# Shaping a nanobody against AMP nucleosidase

The target is AMP nucleosidase from *Denitratisoma oestradiolicum*, possibly just one domain of the enzyme. The site combines an exposed strand, the loops around it and nearby helices.

Target sequence: MNVADAFVCLPGGIGTLDEIFNVLAGARMGLHQKKIALLDIDGFFKSLVCFLGEMVEKGFLKKRYFDELIVEQDVLRLLERIR

Starting nanobody: QVQLVESGGGLVQAGDSLRLSCAASGRTSSNNPYGWFRQALGKEREFVAVIIGSGSSTYYTDSVKGRFTISRDNAKNTVYLQMNSLKPEDTAVYYCARFPGGGVFMLRNPGELLYWGQGTQVTVSS

Computed backbone of the complex, before any changes:
Amino acid sequence: MNVADAFVCLPGGIGTLDEIFNVLAGARMGLHQKKIALLDIDGFFKSLVCFLGEMVEKGFLKKRYFDELIVEQDVLRLLERIR
Amino acid sequence: QVQLVESGGGLVQAGDSLRLSCAASGRTSSNNPYGWFRQALGKEREFVAVIIGSGSSTYYTDSVKGRFTISRDNAKNTVYLQMNSLKPEDTAVYYCARFPGGGVFMLRNPGELLYWGQGTQVTVSS
Repeated sequence: MNVADAFVCLPGGIGTLDEIFNVLAGARMGLHQKKIALLDIDGFFKSLVCFLGEMVEKGFLKKRYFDELIVEQDVLRLLERIR
Repeated sequence: QVQLVESGGGLVQAGDSLRLSCAASGRTSSNNPYGWFRQALGKEREFVAVIIGSGSSTYYTDSVKGRFTISRDNAKNTVYLQMNSLKPEDTAVYYCARFPGGGVFMLRNPGELLYWGQGTQVTVSS
């Protein structure tokens, strides 16, 4: 098994969110098939993940893309999941 | 390409303080996040603290919040872990690690997930 490319998203500000949404939109549009992982240290991304779940409920995001999103508070567990 | 050297470990008593240093050489950037991890005997390595950006954002595992402080000196390419109110359960080998980038970054090679140092032993007796 060879390494699959993955995007890792760290806590950050609006510029980071811009990058995160670009990566998410790219996956949804079929521009890439890479894993996407949020490093949710201290629950930093809790509200974002919650809002993405609301988008699924309201039909704006397919459940598959939400379920494939890797969210881990522990750096080492995140790295294990993107292998 | 990047080398990380930890120092500052030792044997101390519960309640004491220690300051660990991680000197980075090779290709470094003030935007690369750095983290401290630790591994107690017979246990898996665990996250301790991370500093993101040029030093403005820090995060800690729950068991060290309020006791440990991560900081960086970009001019010296050095990252520090100030450990106060040490407890026997803090006993571990402490590792410094560098992330490949800040914000959103792509991992292309598992060998580049984190660049690790050799570790420094911290032992806290009761």

Residues are numbered sequentially along each chain, not by an antibody scheme. Every structure and binding effect here, however plausible, is computed rather than measured.

The nanobody's CDR3 runs beside the target's Ala6 to Leu10, pairing backbone to backbone. CDR2 sits by the target's Pro11 and Ile41, and the framework meets its helix at Val75 and Leu76. Each candidate makes changes to the reference, the best nanobody so far.

## CDR3 and the target's strand

Do G103E, L107N and L114Y disrupt association with the target? The binder's Gly103 and Leu107 form backbone hydrogen bonds with the target's Leu10 and Ala6, while Leu107 also touches its Val8 and Leu114 its Leu79. Yes, predicted association is severely disrupted. The backbone bonds survive, but Glu103 meets the target's Thr16, Asn107 leaves Val8 for Ile82, and Tyr114 shifts to Val75. The binder's Val104 loses several contacts, so crowding next door may add to the cost of a polar residue at 107.

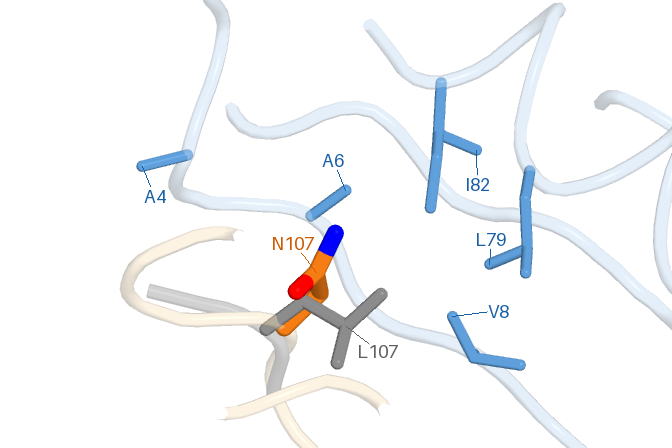
L107N near the target's Ala6, Val8 and Ile82, with the old side chain gray, the new one orange and target residues blue. Only one of the repeated predictions is pictured each time, with dashes for its possible hydrogen bonds; the text counts only contacts that most of the models share.

Are I52L, F99T and F105Y likely to make the binder stickier? Ile52 rests on the target's Pro11, Phe99 on its Val75, and Phe105 on its Val8 and Leu10. No, likely far less sticky. The model cannot place this candidate reliably, leaving no contacts to explain the drop.

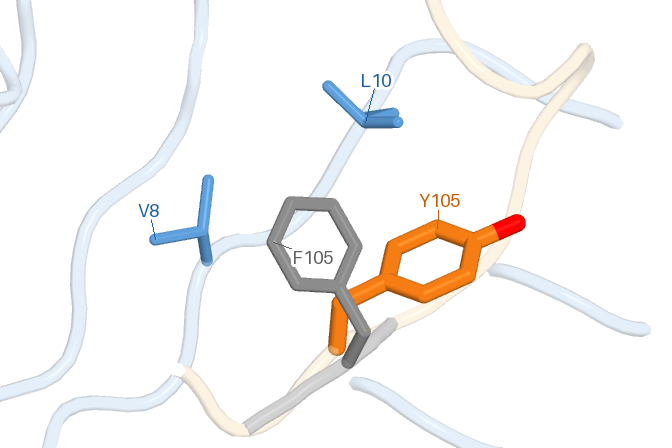
F105Y beside the target's Val8 and Leu10.

In the model, does F105Y tighten or loosen the complex when paired with R108L and L113I? Arg108 only grazes the target's Val3 and Asp5, while Leu113 leans on its Leu79. The complex loosens greatly, again with no trustworthy placement. The shared F105Y is a suspect, since its hydroxyl could face the target's oily Val8 and Leu10, but it is never tested alone.

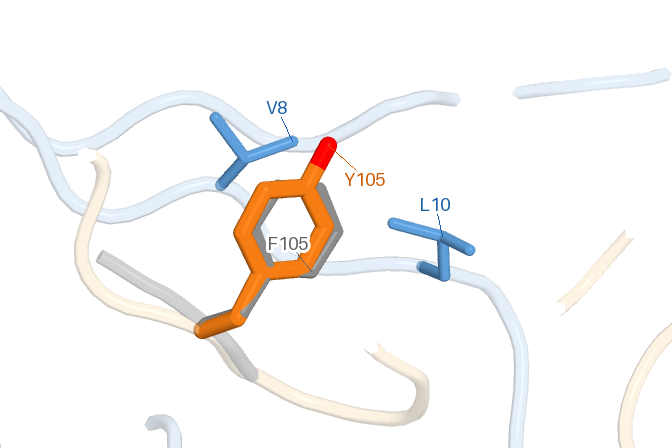
F105Y with the target's Val8 and Leu10, in the candidate that also carries R108L and L113I.

How about V50M, F105M and N109S: good idea or bad idea for binding? Val50 just brushes the target's Ile41 and Asn109 its Val3, while Phe105 covers its Val8 and Leu10. Good idea: predicted affinity rises, and all three changes enter the reference. Met50 reaches the target's Leu10 and Leu39, Met105 keeps the ring's contacts, and Ser109 stays peripheral. The binder's Phe99 also gains Leu10, and its Leu113 gains Val8. Flexible methionines may let this hydrophobic patch fill more completely.

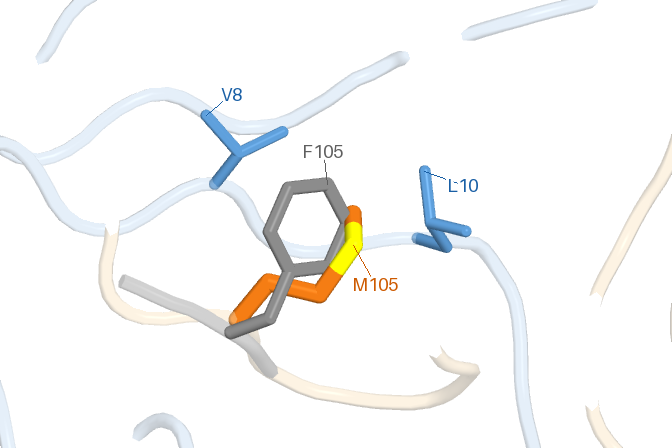
F105M against the target's Val8 and Leu10.

Is the M105I, M106P variant a stronger binder? Met105 touches the target's Val8 and Leu10, and Met106 its Phe7 and Lys34. Yes, it is predicted to be stronger, and becomes the reference. Ile105 keeps Leu10 and the backbone bond to Val8, while Pro106 keeps Phe7. Contacts actually thin out, so they don't explain the gain. Perhaps strand-favoring isoleucine and rigid proline hold the loop in its bound shape.

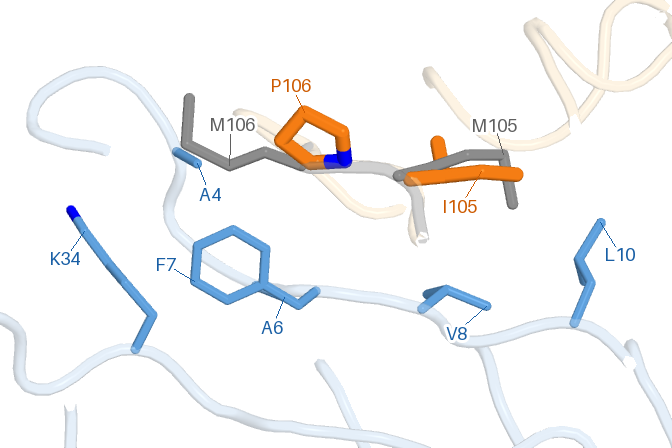
M105I and M106P along the target's Phe7, Val8 and Leu10, with Lys34 also drawn.

## The ends of the paired segment

Do L107N and R108L disrupt association? Leu107 now bonds to the backbone of the target's Asp5 and Ala6 and touches its Val8, while Arg108 skims its Val3 to Asp5. Yes, modelled association suffers badly. Asn107 loses both the bonds and Val8, and Leu108 finds no lasting partner. Since Arg108 contributed little contact, losing the hydrophobic anchor at 107 is the likelier cause.

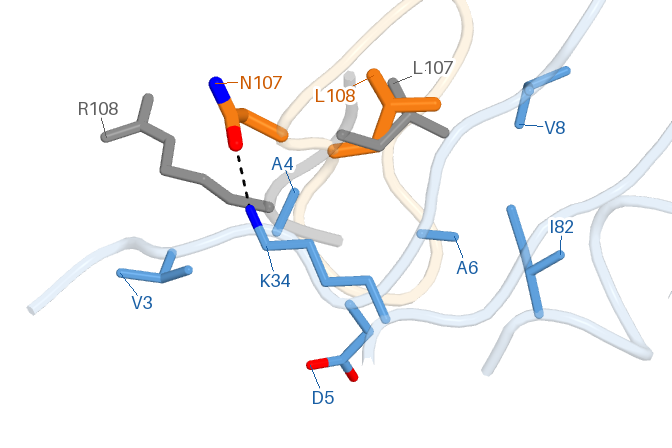
L107N and R108L near the target's Asp5, Ala6 and Val8.

Are G103A, L107Y and L113P likely to add stickiness? Gly103 pairs with the target's Leu10, Leu107 and Leu113 share its Val8, and Leu113 also meets its Leu79. No, the binder is likely much less sticky. Tyr107 keeps its backbone bonds but lies against the target's Ala6 and Ile82, and Pro113 retains only Leu79, so both abandon Val8. Ala103 meets the target's Thr16, and the binder's Val104 loses its bond to Glu19 and its contact with Ile20. Either disturbance could be costly.

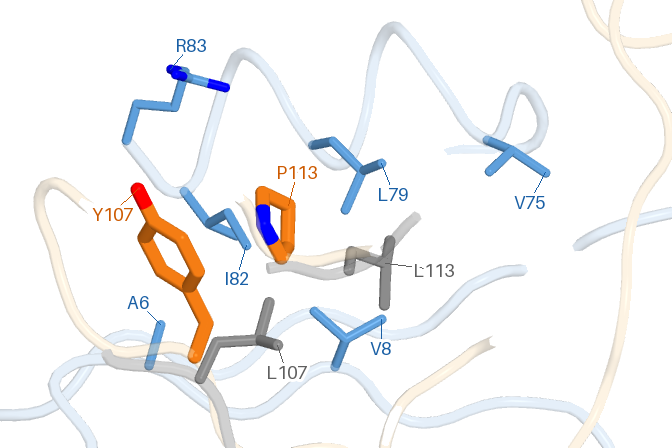
L107Y and L113P around the target's Val8, Leu79 and Ile82.

Do G103I and P106T tighten or loosen the modelled complex? Gly103 offers only a backbone bond to the target's Leu10, and Pro106 sits on its Phe7. They loosen it sharply. Ile103 adds contact with the target's Leu10 and Thr16, but the binder's Val104 slips off Phe7 and Ile20, and Thr106 hardly reaches Phe7. A side chain at 103 may push its neighbor out of place.

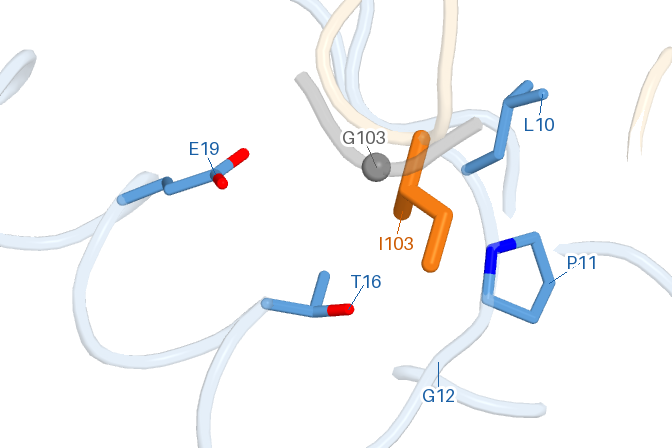
G103I beside the target's Leu10, Thr16 and Glu19.

And I52L with V104T, good idea or bad? Ile52 touches the target's Pro11, and Val104 nestles among its Phe7, Cys9, Glu19 and Ile20. Bad idea: predicted binding drops. Leu52 keeps Pro11, while Thr104 gains a hydrogen bond to Glu19 but loses Ile20. Threonine has valine's shape with a hydroxyl replacing a methyl, and the new bond probably fails to repay burying that polar group.

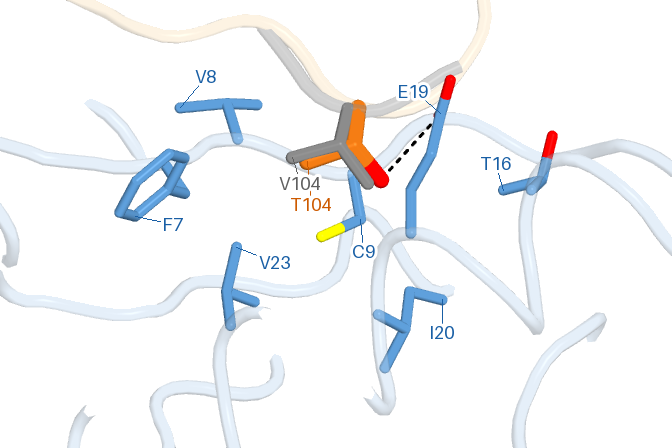
V104T among the target's Phe7, Cys9, Glu19 and Ile20.

## The helix face and the patch around the target's Leu10

Is the R108V, P110L, L113Y variant a stronger binder? Arg108 lies at the fringe, Pro110 meets the target's Ile82 and Arg83, and Leu113 bridges its Val8 and Leu79. No, it is predicted to be far weaker. No dependable bound arrangement emerges, so it is only a guess that the larger side chains at 110 and 113 don't fit against the helix.

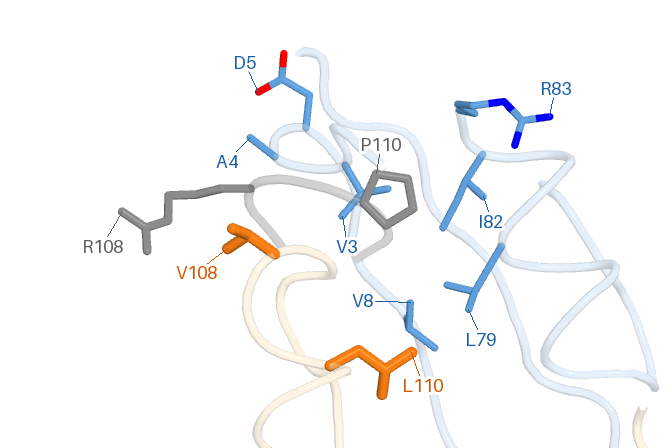
R108V and P110L near the target's Asp5, Ile82 and Arg83.

Do Y59F and L107I disrupt association? Tyr59 lies over the target's Pro11, Ile41 and Asp42, and Leu107 holds its strand at Asp5, Ala6 and Val8. No, predicted association is essentially unaffected, and the reference stays. Phe59 adds the target's Phe44, and Ile107 touches Ala6 and Val8 but gives up the Asp5 bond. The binder's Asp62 also comes close to the like-charged Asp42, so small gains and losses may cancel.

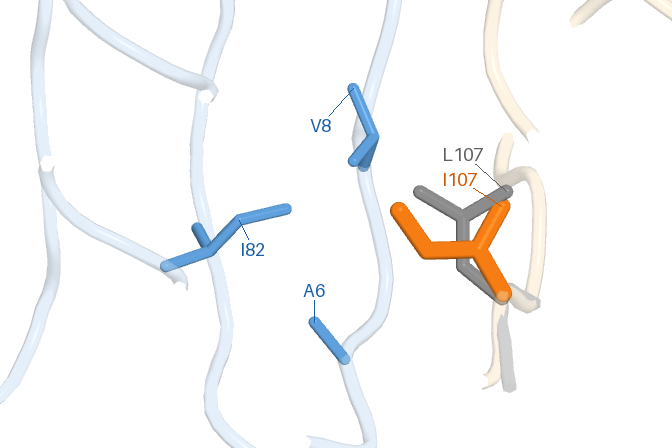
L107I beside the target's Ala6, Val8 and Ile82.

Are P33A and F99S likely to make the binder stickier? Both old residues touch the target's Leu10, and Phe99 also reaches its Val75. No, likely far less sticky. Ala33 and Ser99 make only glancing contact with Leu10, and the binder's Met50 loses both Leu10 and Leu39. Removing the ring probably hollows out a cluster whose members support one another.

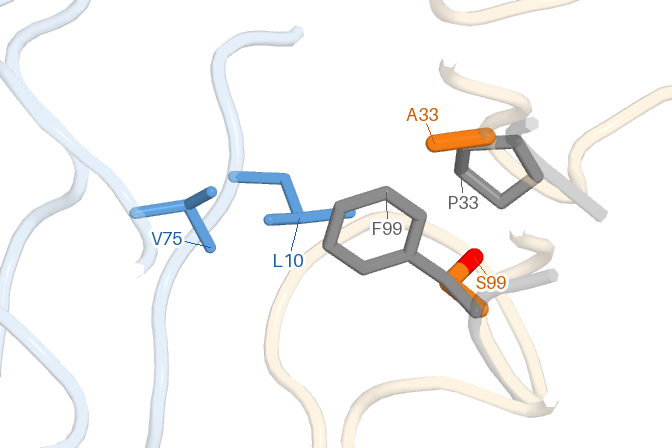
F99S and P33A near the target's Leu10 and Val75.

## Side-chain size along CDR3

In the model, do V104L, I105V and L107F tighten or loosen the complex? Val104 occupies the pocket by the target's Phe7 and Ile20, Ile105 touches its Leu10, and Leu107 its Val8. They loosen it considerably. Leu104 trades Ile20 for Val23, Val105 keeps its contacts, and Phe107 extends to Ile82 but loses the Asp5 bond. The binder's Pro110 and Leu113 lose Ile82 and Val8 respectively. Everything stays hydrophobic, which suggests that shape is the problem.

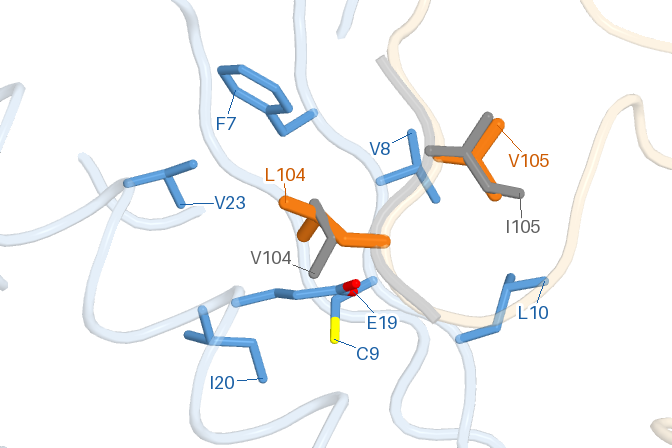
V104L and I105V by the target's Phe7, Leu10, Ile20 and Val23.

L107A, L113G and L114I: good idea or bad idea? Leu107 and Leu113 both cover the target's Val8, Leu113 also touches its Leu79, and Leu114 skims the same helix. Bad idea: predicted binding falls steeply. The model settles on no convincing complex, plausibly because alanine and glycine strip away the cover over Val8.

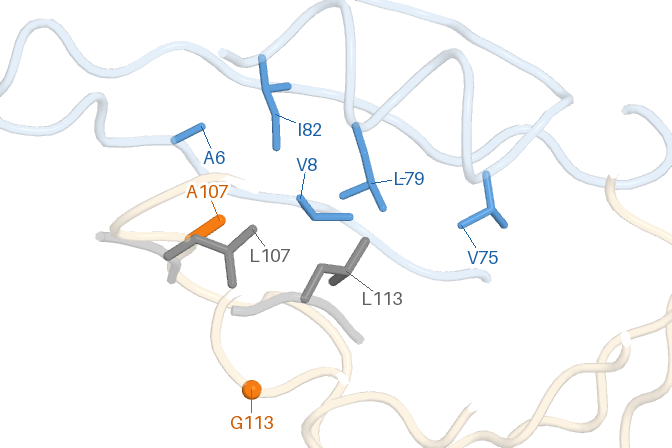
L107A and L113G around the target's Val8 and Leu79.

Is the P33A, P100A, L107I variant a stronger binder? Pro33 touches the target's Leu10, Pro100 has no consistent target contact, and Leu107 holds the strand from Asp5 to Val8. Yes, it is predicted to be stronger, and all three changes carry forward. Ile107 lies on the target's Ala6 and Val8, Ala33 only brushes Leu10, and Ala100 stays clear of the target. These contacts don't account for the gain. L107I made no net difference alongside Y59F, so removing prolines may help by letting the loops relax. The result also points to F99S as the likelier culprit in its earlier pairing with P33A.

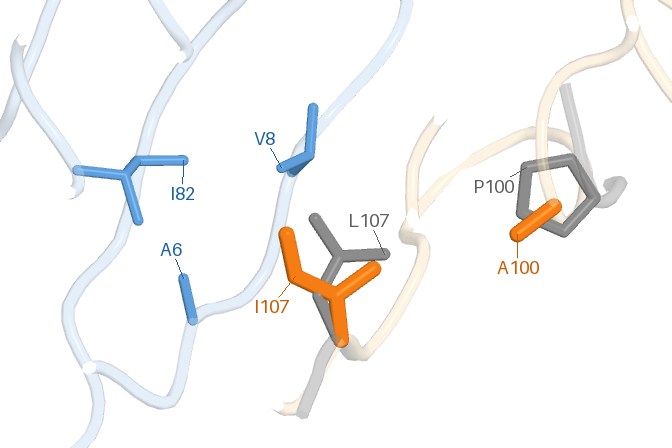
L107I and P100A, with the target's Ala6, Val8 and Ile82.

## The flanks of the CDR3 strand

Do I52F, F99W and G103N disrupt association? Ile52 touches the target's Pro11, Phe99 its Leu10 and Val75, and Gly103 the backbone of Leu10. Yes, modelled association is disrupted. Phe52 adds the target's Leu10, Trp99 adds Leu39, and Asn103 meets Thr16 and bonds to the Pro11 backbone. But the binder's Met50 loses Leu10 and Leu39, so the larger rings seem to displace existing packing.

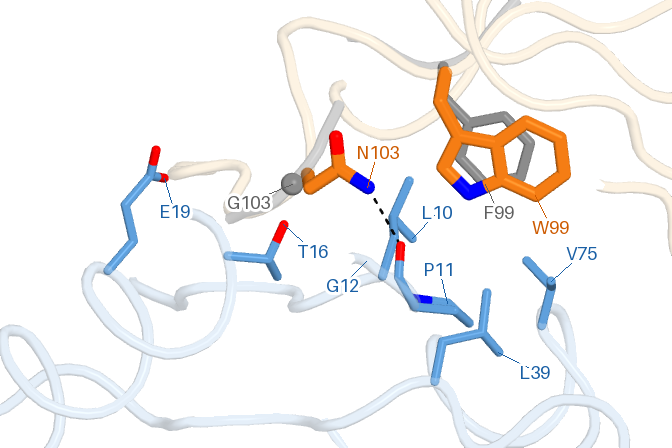
G103N and F99W among the target's Leu10, Pro11, Thr16, Leu39 and Val75.

Are G101E, L113D and L114I likely to make the binder stickier? Gly101 grazes the target's Leu10, Leu113 spans its Val8 and Leu79, and Leu114 lightly touches the helix. No, likely much less sticky. Neither acidic residue holds on to the target, and the binder's Phe99 loses Leu10, although Ile114 gains Leu79. A carboxylate at 113 is probably a poor match for that oily surface.

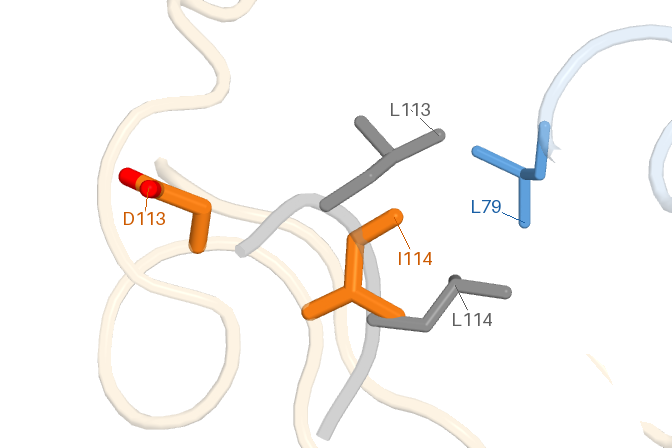
L113D and L114I near the target's Leu79, with the old binder overlaid on the new pose.

## The whole interface

The best design combines P33A, V50M, P100A, F105I, M106P, L107I and N109S. It is predicted to bind far better than the starting nanobody, with a confidently modelled interface.

Final nanobody: QVQLVESGGGLVQAGDSLRLSCAASGRTSSNNAYGWFRQALGKEREFVAMIIGSGSSTYYTDSVKGRFTISRDNAKNTVYLQMNSLKPEDTAVYYCARFAGGGVIPIRSPGELLYWGQGTQVTVSS

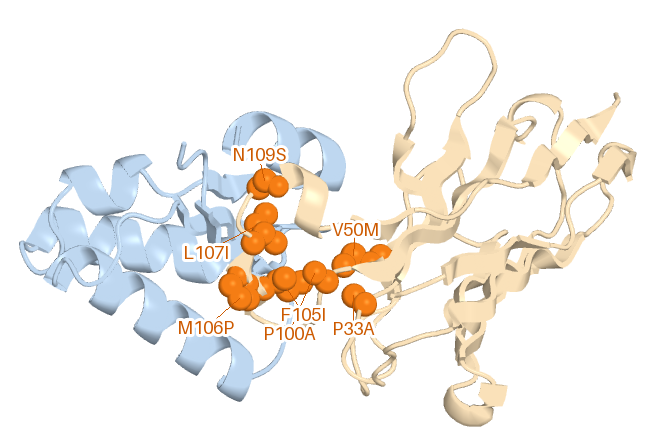
The final complex, with the target pale blue, the binder pale orange and side chains that differ from the start as orange spheres.

The predictions favor a binder that pairs its backbone with the target's strand, through positions 103, 105 and 107, and covers the surrounding hydrophobic surface. Since changes always came in groups, individual preferences are inferences. On the binder, they point to glycine at 103, valine at 104, isoleucine at 105, proline at 106, and isoleucine or leucine at 107. Met50 and Phe99 cover the target's Leu10, while Pro110 and Leu113 meet its Leu79. The binder's Phe37, Arg45 and Trp116 rest on the target's Leu76, and its Lys65 forms a salt bridge with Asp42, though none of these was varied.

The predictions argue against a side chain at 103, polar groups at 99, 104, 105, 107 or 113, and aromatic rings at 107 or 113. They favor compact, well-fitted hydrophobic residues over bulk that gains a contact by displacing a neighbor.